The surface this antibody covers is built around a loop with two neighboring phenylalanines and a glycine just beyond them. Charged strands and a loop bearing histidine and tyrosine lie alongside. It belongs to a DUF1257 domain-containing protein from a Bdellovibrionales bacterium.

Target sequence: MSHFSEIQTNLKNKTALQAALKRMGFEIEESASGVDVRGFFGDSVKADFKVLTRTHYDIGFKLNAQGSYEVIGDWELLPNVSGIEEEAFTQDLKREYAREVIVQLAQEKGYEIAVTENEESKDIELVVSQW

Starting Fv: VH: QVQLQQPGTELVKPGASVKLSCKASGYTFTNYFIHWVKQRPGQGLEWIGHIYPEFGEANYNEKFKRMATLTVDKSSSTAYMQLSSLTSEDSAVYYCARSDPEERYYMDYWGQGTSVTVSS VL: EIQMTQTTSSLSASLGDRVTISCRASQDIRKYLNWYQQKPDGTVKLLIYYTSKLYSGVPSRFSGSGSGTDYSLTISNLEQEDIATYFCQQDYLAPFTFGGGTKLEIK

Computed backbone of the complex, before any changes:
Amino acid sequence: MSHFSEIQTNLKNKTALQAALKRMGFEIEESASGVDVRGFFGDSVKADFKVLTRTHYDIGFKLNAQGSYEVIGDWELLPNVSGIEEEAFTQDLKREYAREVIVQLAQEKGYEIAVTENEESKDIELVVSQW
Amino acid sequence: QVQLQQPGTELVKPGASVKLSCKASGYTFTNYFIHWVKQRPGQGLEWIGHIYPEFGEANYNEKFKRMATLTVDKSSSTAYMQLSSLTSEDSAVYYCARSDPEERYYMDYWGQGTSVTVSS
Amino acid sequence: EIQMTQTTSSLSASLGDRVTISCRASQDIRKYLNWYQQKPDGTVKLLIYYTSKLYSGVPSRFSGSGSGTDYSLTISNLEQEDIATYFCQQDYLAPFTFGGGTKLEIK
Repeated sequence: MSHFSEIQTNLKNKTALQAALKRMGFEIEESASGVDVRGFFGDSVKADFKVLTRTHYDIGFKLNAQGSYEVIGDWELLPNVSGIEEEAFTQDLKREYAREVIVQLAQEKGYEIAVTENEESKDIELVVSQW
Repeated sequence: QVQLQQPGTELVKPGASVKLSCKASGYTFTNYFIHWVKQRPGQGLEWIGHIYPEFGEANYNEKFKRMATLTVDKSSSTAYMQLSSLTSEDSAVYYCARSDPEERYYMDYWGQGTSVTVSS
Repeated sequence: EIQMTQTTSSLSASLGDRVTISCRASQDIRKYLNWYQQKPDGTVKLLIYYTSKLYSGVPSRFSGSGSGTDYSLTISNLEQEDIATYFCQQDYLAPFTFGGGTKLEIK
């Protein structure tokens, strides 16, 4: 339906994506046959997995033909009932995803990682040490 | 007080159309979904669809999409359902009910229903 | 579409009894389950929403429970005015389907 839209991303690593979403405080729902992403009118679209927003509506994630995840939701009306804005959500997700990719890579190489947030800039700073 | 007023009966010939009304009062009409529900004699309830009056936009049960059309008149706080190409299977009581989109789709107030009889 | 099943179509009980009416969904509906009462004159009223939340003005002898696919309505201390048909309904996904109803009669 016309109220649903898809935000294109370059996010490819499912494990990092789901870890980022959990760090943002979301519960994930996934099924082998796909999940229904709920919109304002009680209609839905299919996705590979979704997050529960502590509201009655969902945000979904579907792998596209290029191997990147699209973020699917009733973005026209979801902000009015959830307070979750498309652009702010997407920016937060990209930041947390980048953090998770770096953490996973460092762990695979046996590095230790210290994660801090700069109070002034809100940047996430990672200190990687090799032992 | 929240009220949804519906006419009591409608007699319709096979193949004809009927336009059922649901007049709302006691609340802000544009802020609530209006749902329509069918009940054949001695049978259960079937959800037909709903409309959000602020946008005039409806969502239908696929089973009813080809015969039911939902509209609203904001100025009179009235919702309408037009049923077309009626058969005896369409003889039923038709309820309207409202729901608050912030609370989901449970129907907290119902009309008394309109009994539609389709007979030759 | 989500199928809602009330396996008991009618139920007979005595005044003062405790009765339980069951409702099963064809998939997890995450507690998006409502109960309605339809009186013999056709009047429909909401009793319970979101599995267990009592709607305003509904007597406390009505309660609801459940999760996943299995839900129930309990009426404690049955009264004459409770003669009605009880419907469950899911409002998780459109179409917002109803159970077939359970007709309650007093012996």

All structures and shifts in binding described here come from computation, not experiment. Numbering runs sequentially along each chain. Antibody residues are marked VH or VL, and unmarked residues are the target's.

The first candidate is VH p.Glu102Phe + VL p.Leu93Ile. In CDR-H3, VH Glu102 only grazes His56, while VL Leu93 in CDR-L3 rests on Asp36 and Arg38. The pair is predicted to be harmful. VH Phe102 reaches Val81 and VL Ile93 keeps the leucine's partners, so the contacts do not explain the loss.

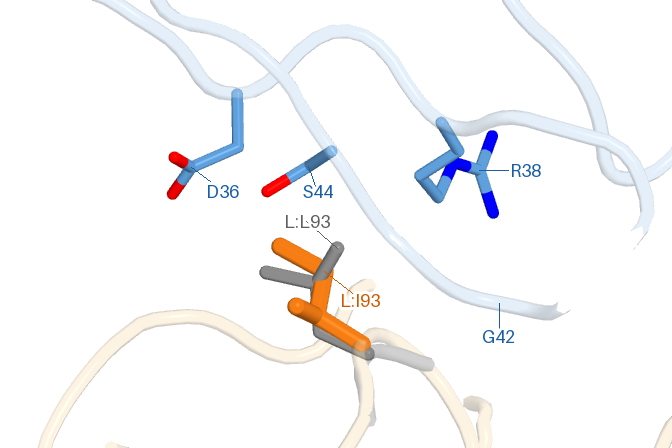
VL p.Leu93Ile near Asp36, Arg38, Gly42 and Ser44, with the old side chain gray, the new one orange and the target's residues blue. Throughout, dashed lines are the polar contacts of just the one model drawn; the text counts only contacts that most of the models share.

Still working from the start, take VH p.Phe33Trp + VH p.Glu103Gln. VH Phe33 in CDR-H1 lies against Phe40 and Phe41, and VH Glu103 skims His56. The prediction is very harmful, with no reliable binding pose. Tryptophan may be too large for this aromatic cluster.

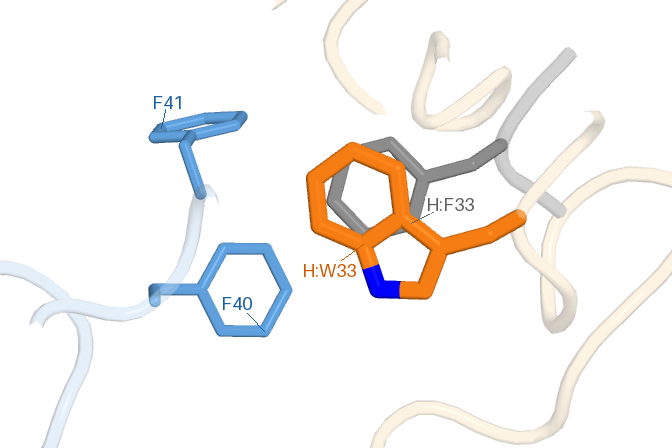
VH p.Phe33Trp beside Phe40 and Phe41.

VH p.Phe33Trp + VL p.Tyr32Val alters the same contact with Phe40 and Phe41, plus a CDR-L1 ring that leans on His56. This too is predicted to be very harmful, and the pose is again uncertain. Suspicion falls on the shared tryptophan, though it is never tested alone.

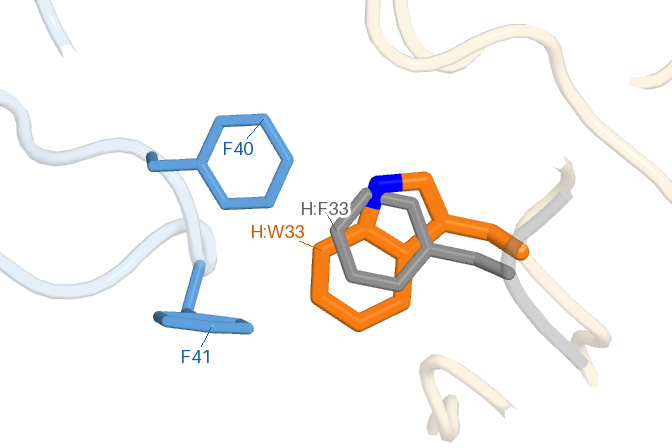
VH p.Phe33Trp with Phe40 and Phe41.

In VL p.Arg30His + VL p.Tyr92His, the outgoing arginine forms salt bridges with Glu27 and Glu29 and touches Leu52. The tyrosine lies along Arg38 and hydrogen-bonds to Lys50. The modelled effect is harmful. VL His30 merely brushes Glu29, and VL His92 Arg38, probably because histidine is shorter and mostly uncharged.

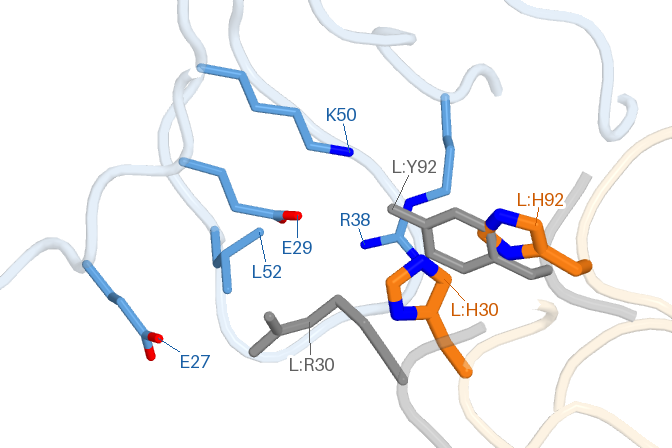
VL p.Arg30His + VL p.Tyr92His among Glu27, Glu29, Arg38, Lys50 and Leu52.

Next comes VH p.Phe33Leu + VH p.His50Ile. The phenylalanine contacts Phe40 and Phe41, while the CDR-H2 histidine touches Phe41 and hydrogen-bonds to its backbone. These changes are predicted to be harmful. VH Leu33 keeps only Phe40, and VH Ile50 meets Phe41 without the bond. VH Asn59 and VH Glu57 also lose hydrogen bonds, to Phe41 and His3 respectively, suggesting that the fit shifts more widely.

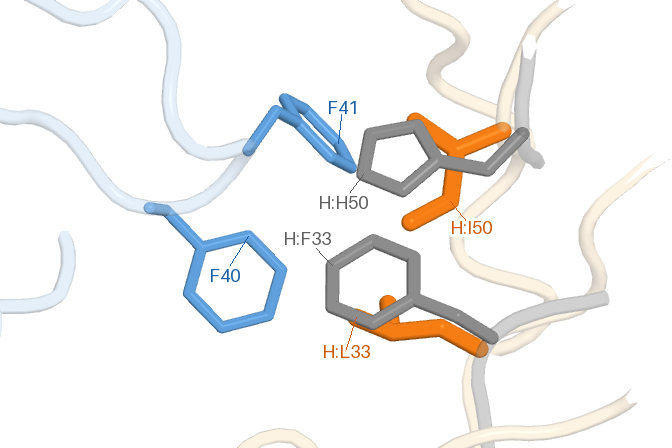
VH p.Phe33Leu + VH p.His50Ile against Phe40 and Phe41.

VH p.Tyr105Glu + VL p.Phe96Trp replaces two rings that sit on Gly42. The tyrosine also contacts Phe41 and hydrogen-bonds to the backbone of Gly39, Phe40 and Gly42. The computed result is very harmful, with no dependable pose. Burying a charge could be costly here, as could crowding the glycine with a larger ring.

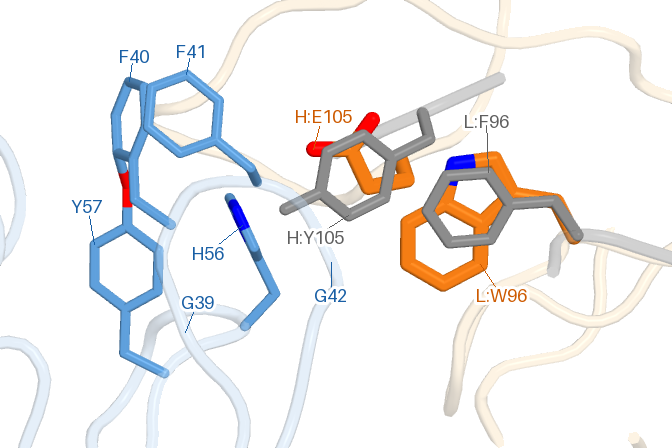
VH p.Tyr105Glu + VL p.Phe96Trp near Gly39 through Gly42, His56 and Tyr57.

With VH p.His50Arg + VL p.Tyr32Leu, the residues exchanged are the histidine bonded to Phe41 and the tyrosine resting on His56. The candidate is predicted to be very harmful and has no convincing pose. A long, charged arginine may not fit beside Phe41, or His56 may need an aromatic neighbor.

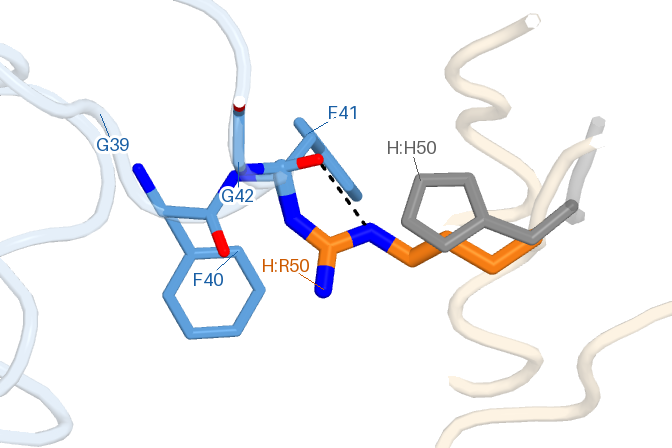
VH p.His50Arg beside Gly39, Phe40, Phe41 and Gly42.

Now consider VH p.Phe55Tyr + VL p.Leu93Phe, where the CDR-H2 phenylalanine touches Leu77 and the leucine covers Asp36 and Arg38. The predicted effect is very harmful. VH Tyr55 still meets Leu77, but VL Phe93 keeps only Asp36, and VL Ala94 no longer nestles against Gly42. The bulky ring may displace CDR-L3, although the added hydroxyl could also contribute.

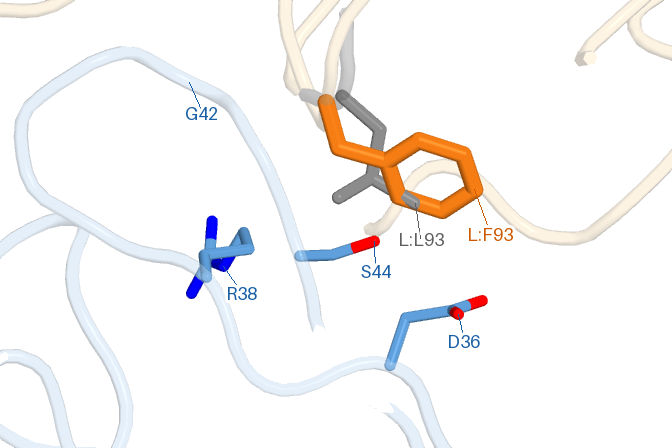
VL p.Leu93Phe with Asp36, Arg38, Gly42 and Ser44.

VH p.Glu103Asn + VL p.Tyr92Glu changes a marginal neighbor of His56 and the tyrosine spanning Arg38 and Lys50. It is predicted to be harmful. VH Asn103 makes no lasting contact. VL Glu92 gains a salt bridge with Arg38, but the Lys50 bond goes, VL Arg30 loses Glu27 and VL Tyr32 leaves His56. The new charge pair apparently cannot make up for these losses.

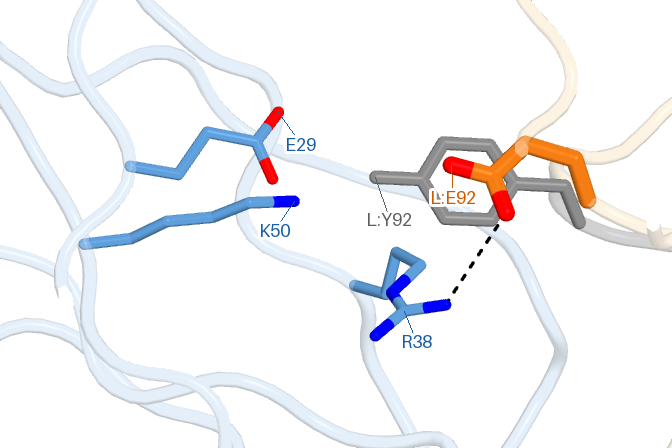
VL p.Tyr92Glu near Glu29, Arg38 and Lys50.

In VH p.Asn59Met + VH p.Tyr105Phe, both original side chains hydrogen-bond to the target's backbone: the CDR-H2 asparagine at Phe41, and the tyrosine at Gly39, Phe40 and Gly42. The pair is predicted to be helpful and becomes the best design so far. VH Met59 lies against Phe41 and Asp43, while VH Phe105 stays on Phe41 and Gly42. VL Tyr32 gains a hydrogen bond to Arg38, and VL Arg30 loses Glu27. Nonpolar packing may outweigh the surrendered bonds, which must compete with water, but neither change can be credited separately.

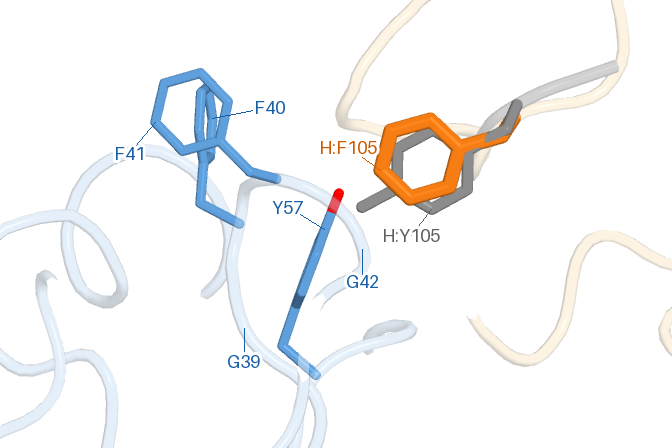
VH p.Tyr105Phe with Gly39 through Gly42 and Tyr57.

On this new base comes VH p.Pro101Tyr + VL p.Phe96Gly. The CDR-H3 proline sits on Phe40 and hydrogen-bonds through its backbone to Tyr57, while the phenylalanine covers Gly42. The outcome is modelled as very harmful, without a trustworthy pose. Losing proline may loosen the loop, and glycine probably leaves a cavity.

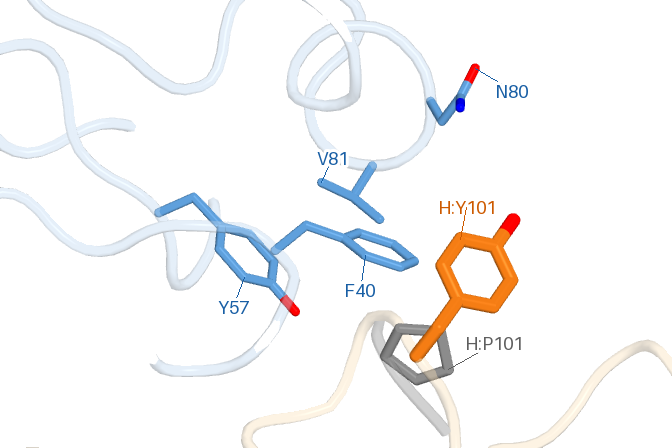
VH p.Pro101Tyr laid onto the earlier design's pose, near Phe40, Tyr57, Asn80 and Val81.

VL p.Gln27Phe + VL p.Ala94Leu involves a CDR-L1 glutamine with no regular target partner and an alanine whose backbone hydrogen-bonds to that of Gly42. Together they are predicted to be harmful. VL Phe27 remains out of contact. VL Leu94 touches Gly42 and Asp43, but the backbone bond disappears and VL Phe96 leaves Gly42. A small residue likely permits a closer approach.

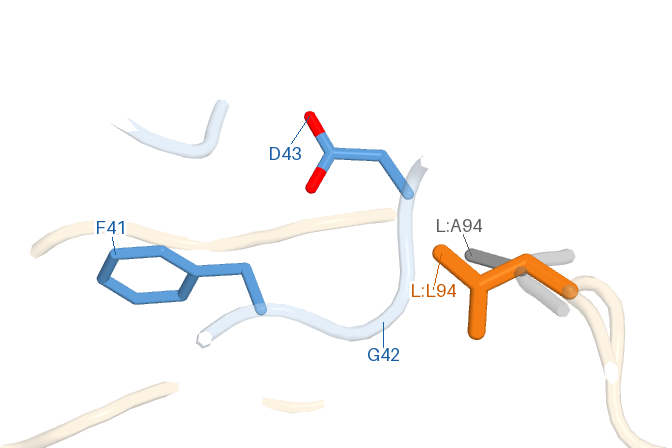
VL p.Ala94Leu beside Phe41, Gly42 and Asp43.

The next candidate is VH p.Arg104Gly + VL p.Leu93Ile. The CDR-H3 arginine touches His56 and bonds to its backbone, but also sits near the positive Arg38. The leucine now contacts only Asp36. The changes are predicted to be helpful, and both are carried into the best design so far. VH Gly104 hardly meets His56, and VL Tyr32 loses a hydrogen bond there. However, VL Ile93 spans Asp36, Arg38 and Ser44, VH Phe105 gains Tyr57, and VL Arg30 settles against Glu29. Relief of charge repulsion is a plausible cause. The isoleucine appeared earlier in a losing pair, so its own value is uncertain.

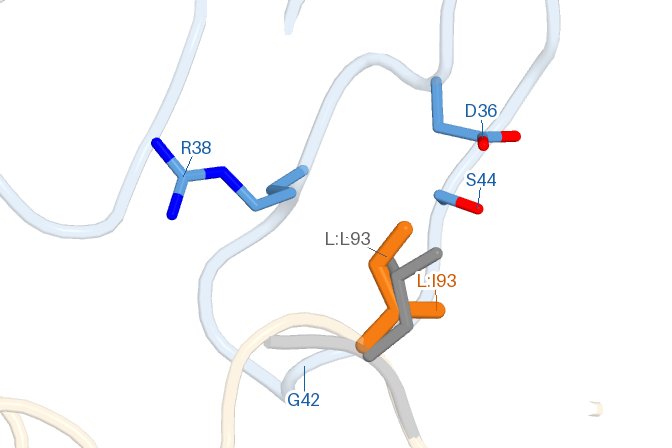
VL p.Leu93Ile among Asp36, Arg38, Gly42 and Ser44.

VH p.Asp100Asn + VH p.Glu102Phe removes two CDR-H3 charges. The aspartate has no consistent target contact, and the glutamate just brushes Asn80 and Val81. This is predicted to be harmless but no real gain, so it is not kept. VH Asn100 stays clear of the target, while VH Phe102 rests on Asn80 and Val81. Extra contact at this edge seems to offer little.

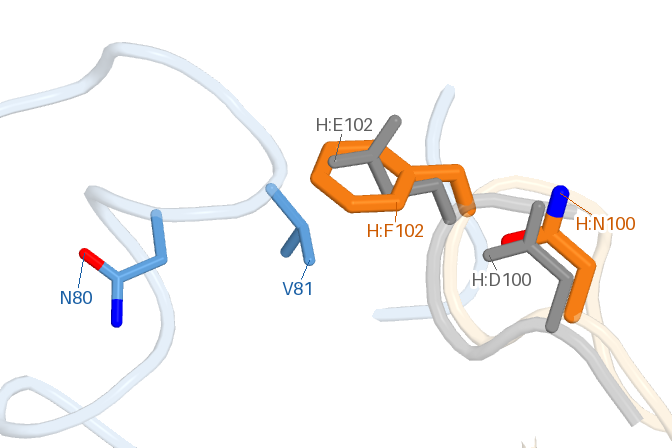
VH p.Glu102Phe + VH p.Asp100Asn near Asn80 and Val81.

In VH p.Tyr52Val + VH p.Phe105Val, the CDR-H2 tyrosine lies on Phe40, and the phenylalanine meets Phe41, Gly42, His56 and Tyr57. The prediction is very harmful, and no credible pose emerges. Valines are probably too short to fill the space these rings occupy.

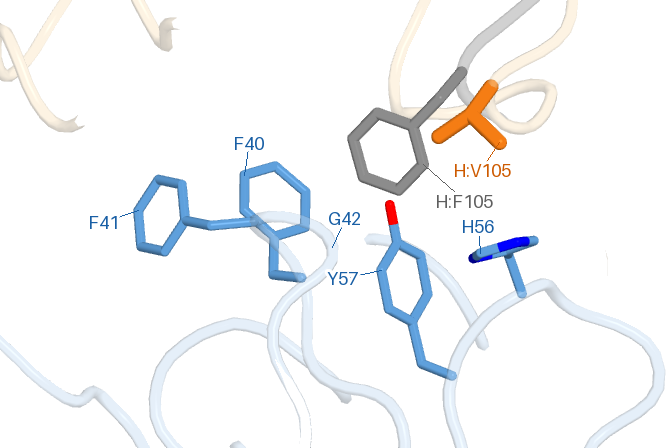
VH p.Phe105Val with Phe40, Phe41, Gly42, His56 and Tyr57.

VL p.Tyr92Gln + VL p.Ile93Val replaces the tyrosine on Arg38 and Lys50 and the isoleucine on Asp36, Arg38 and Ser44. The computed effect is harmful. VL Gln92 only skims Arg38 and His56, and VL Val93 does the same at Gly42 and Ser44. The smaller side chains seem to leave the strands poorly covered.

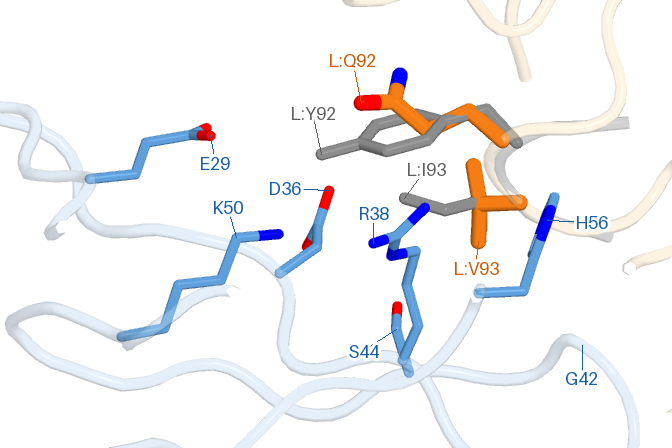
VL p.Ile93Val + VL p.Tyr92Gln near Asp36, Arg38, Gly42, Ser44, Lys50 and His56.

VH p.Glu102Tyr + VL p.Asp91Phe changes two acids in faint contact with the target, the first at Asn80 and Val81 and the second, in CDR-L3, at His56. The pair is predicted to be very harmful, leaving the pose unresolved. Since a ring at VH 102 was tolerated before, crowding by VL Phe91 is the likelier cause, though unproven.

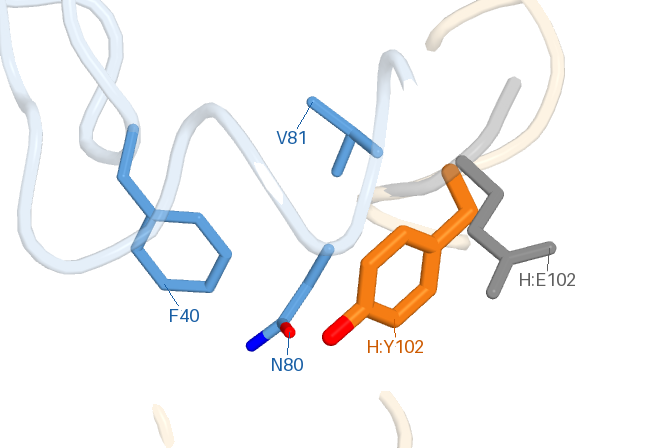
VH p.Glu102Tyr beside Phe40, Asn80 and Val81.

The best design overall carries VH p.Asn59Met + VH p.Arg104Gly + VH p.Tyr105Phe + VL p.Leu93Ile. It is predicted to bind far better than the start, with moderate confidence in the modelled interface.

Final Fv: VH: QVQLQQPGTELVKPGASVKLSCKASGYTFTNYFIHWVKQRPGQGLEWIGHIYPEFGEAMYNEKFKRMATLTVDKSSSTAYMQLSSLTSEDSAVYYCARSDPEEGFYMDYWGQGTSVTVSS VL: EIQMTQTTSSLSASLGDRVTISCRASQDIRKYLNWYQQKPDGTVKLLIYYTSKLYSGVPSRFSGSGSGTDYSLTISNLEQEDIATYFCQQDYIAPFTFGGGTKLEIK

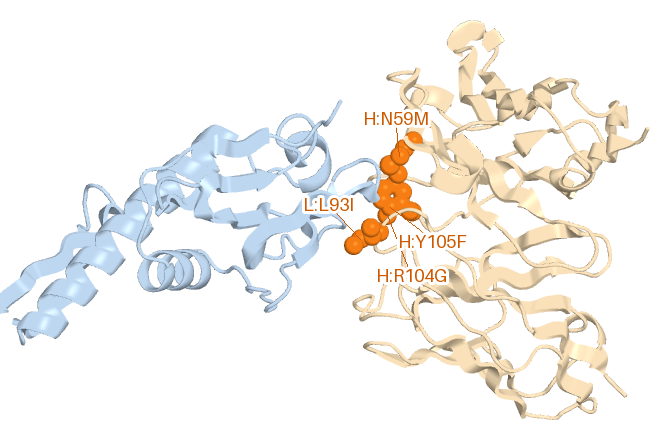
The whole final complex, with the target pale blue, the antibody pale orange and the side chains that differ from the start as orange spheres.

Because the changes came in pairs, preferences at single positions remain inferences. The predictions favor a snug, largely nonpolar enclosure of Phe40, Phe41 and Gly42: phenylalanines at VH 33, VH 105 and VL 96, tyrosine at VH 52, methionine at VH 59 and proline at VH 101. They also favor keeping the hydrogen bonds from VH His50 and a small VL Ala94 to the target's backbone.

Around that core, the favored design has VL Tyr92 spanning Arg38 and Lys50, VL Tyr32 against Arg38 and His56, a medium aliphatic side chain at VL 93, and VL Arg30 paired with Glu29. Glycine at VH 104 keeps positive charge away from Arg38. The predictions argue against enlarging, shrinking or charging the core rings, adding bulk at VL 91, 93 or 94, and trading VL Tyr92 for a smaller polar residue, even one that offers a salt bridge.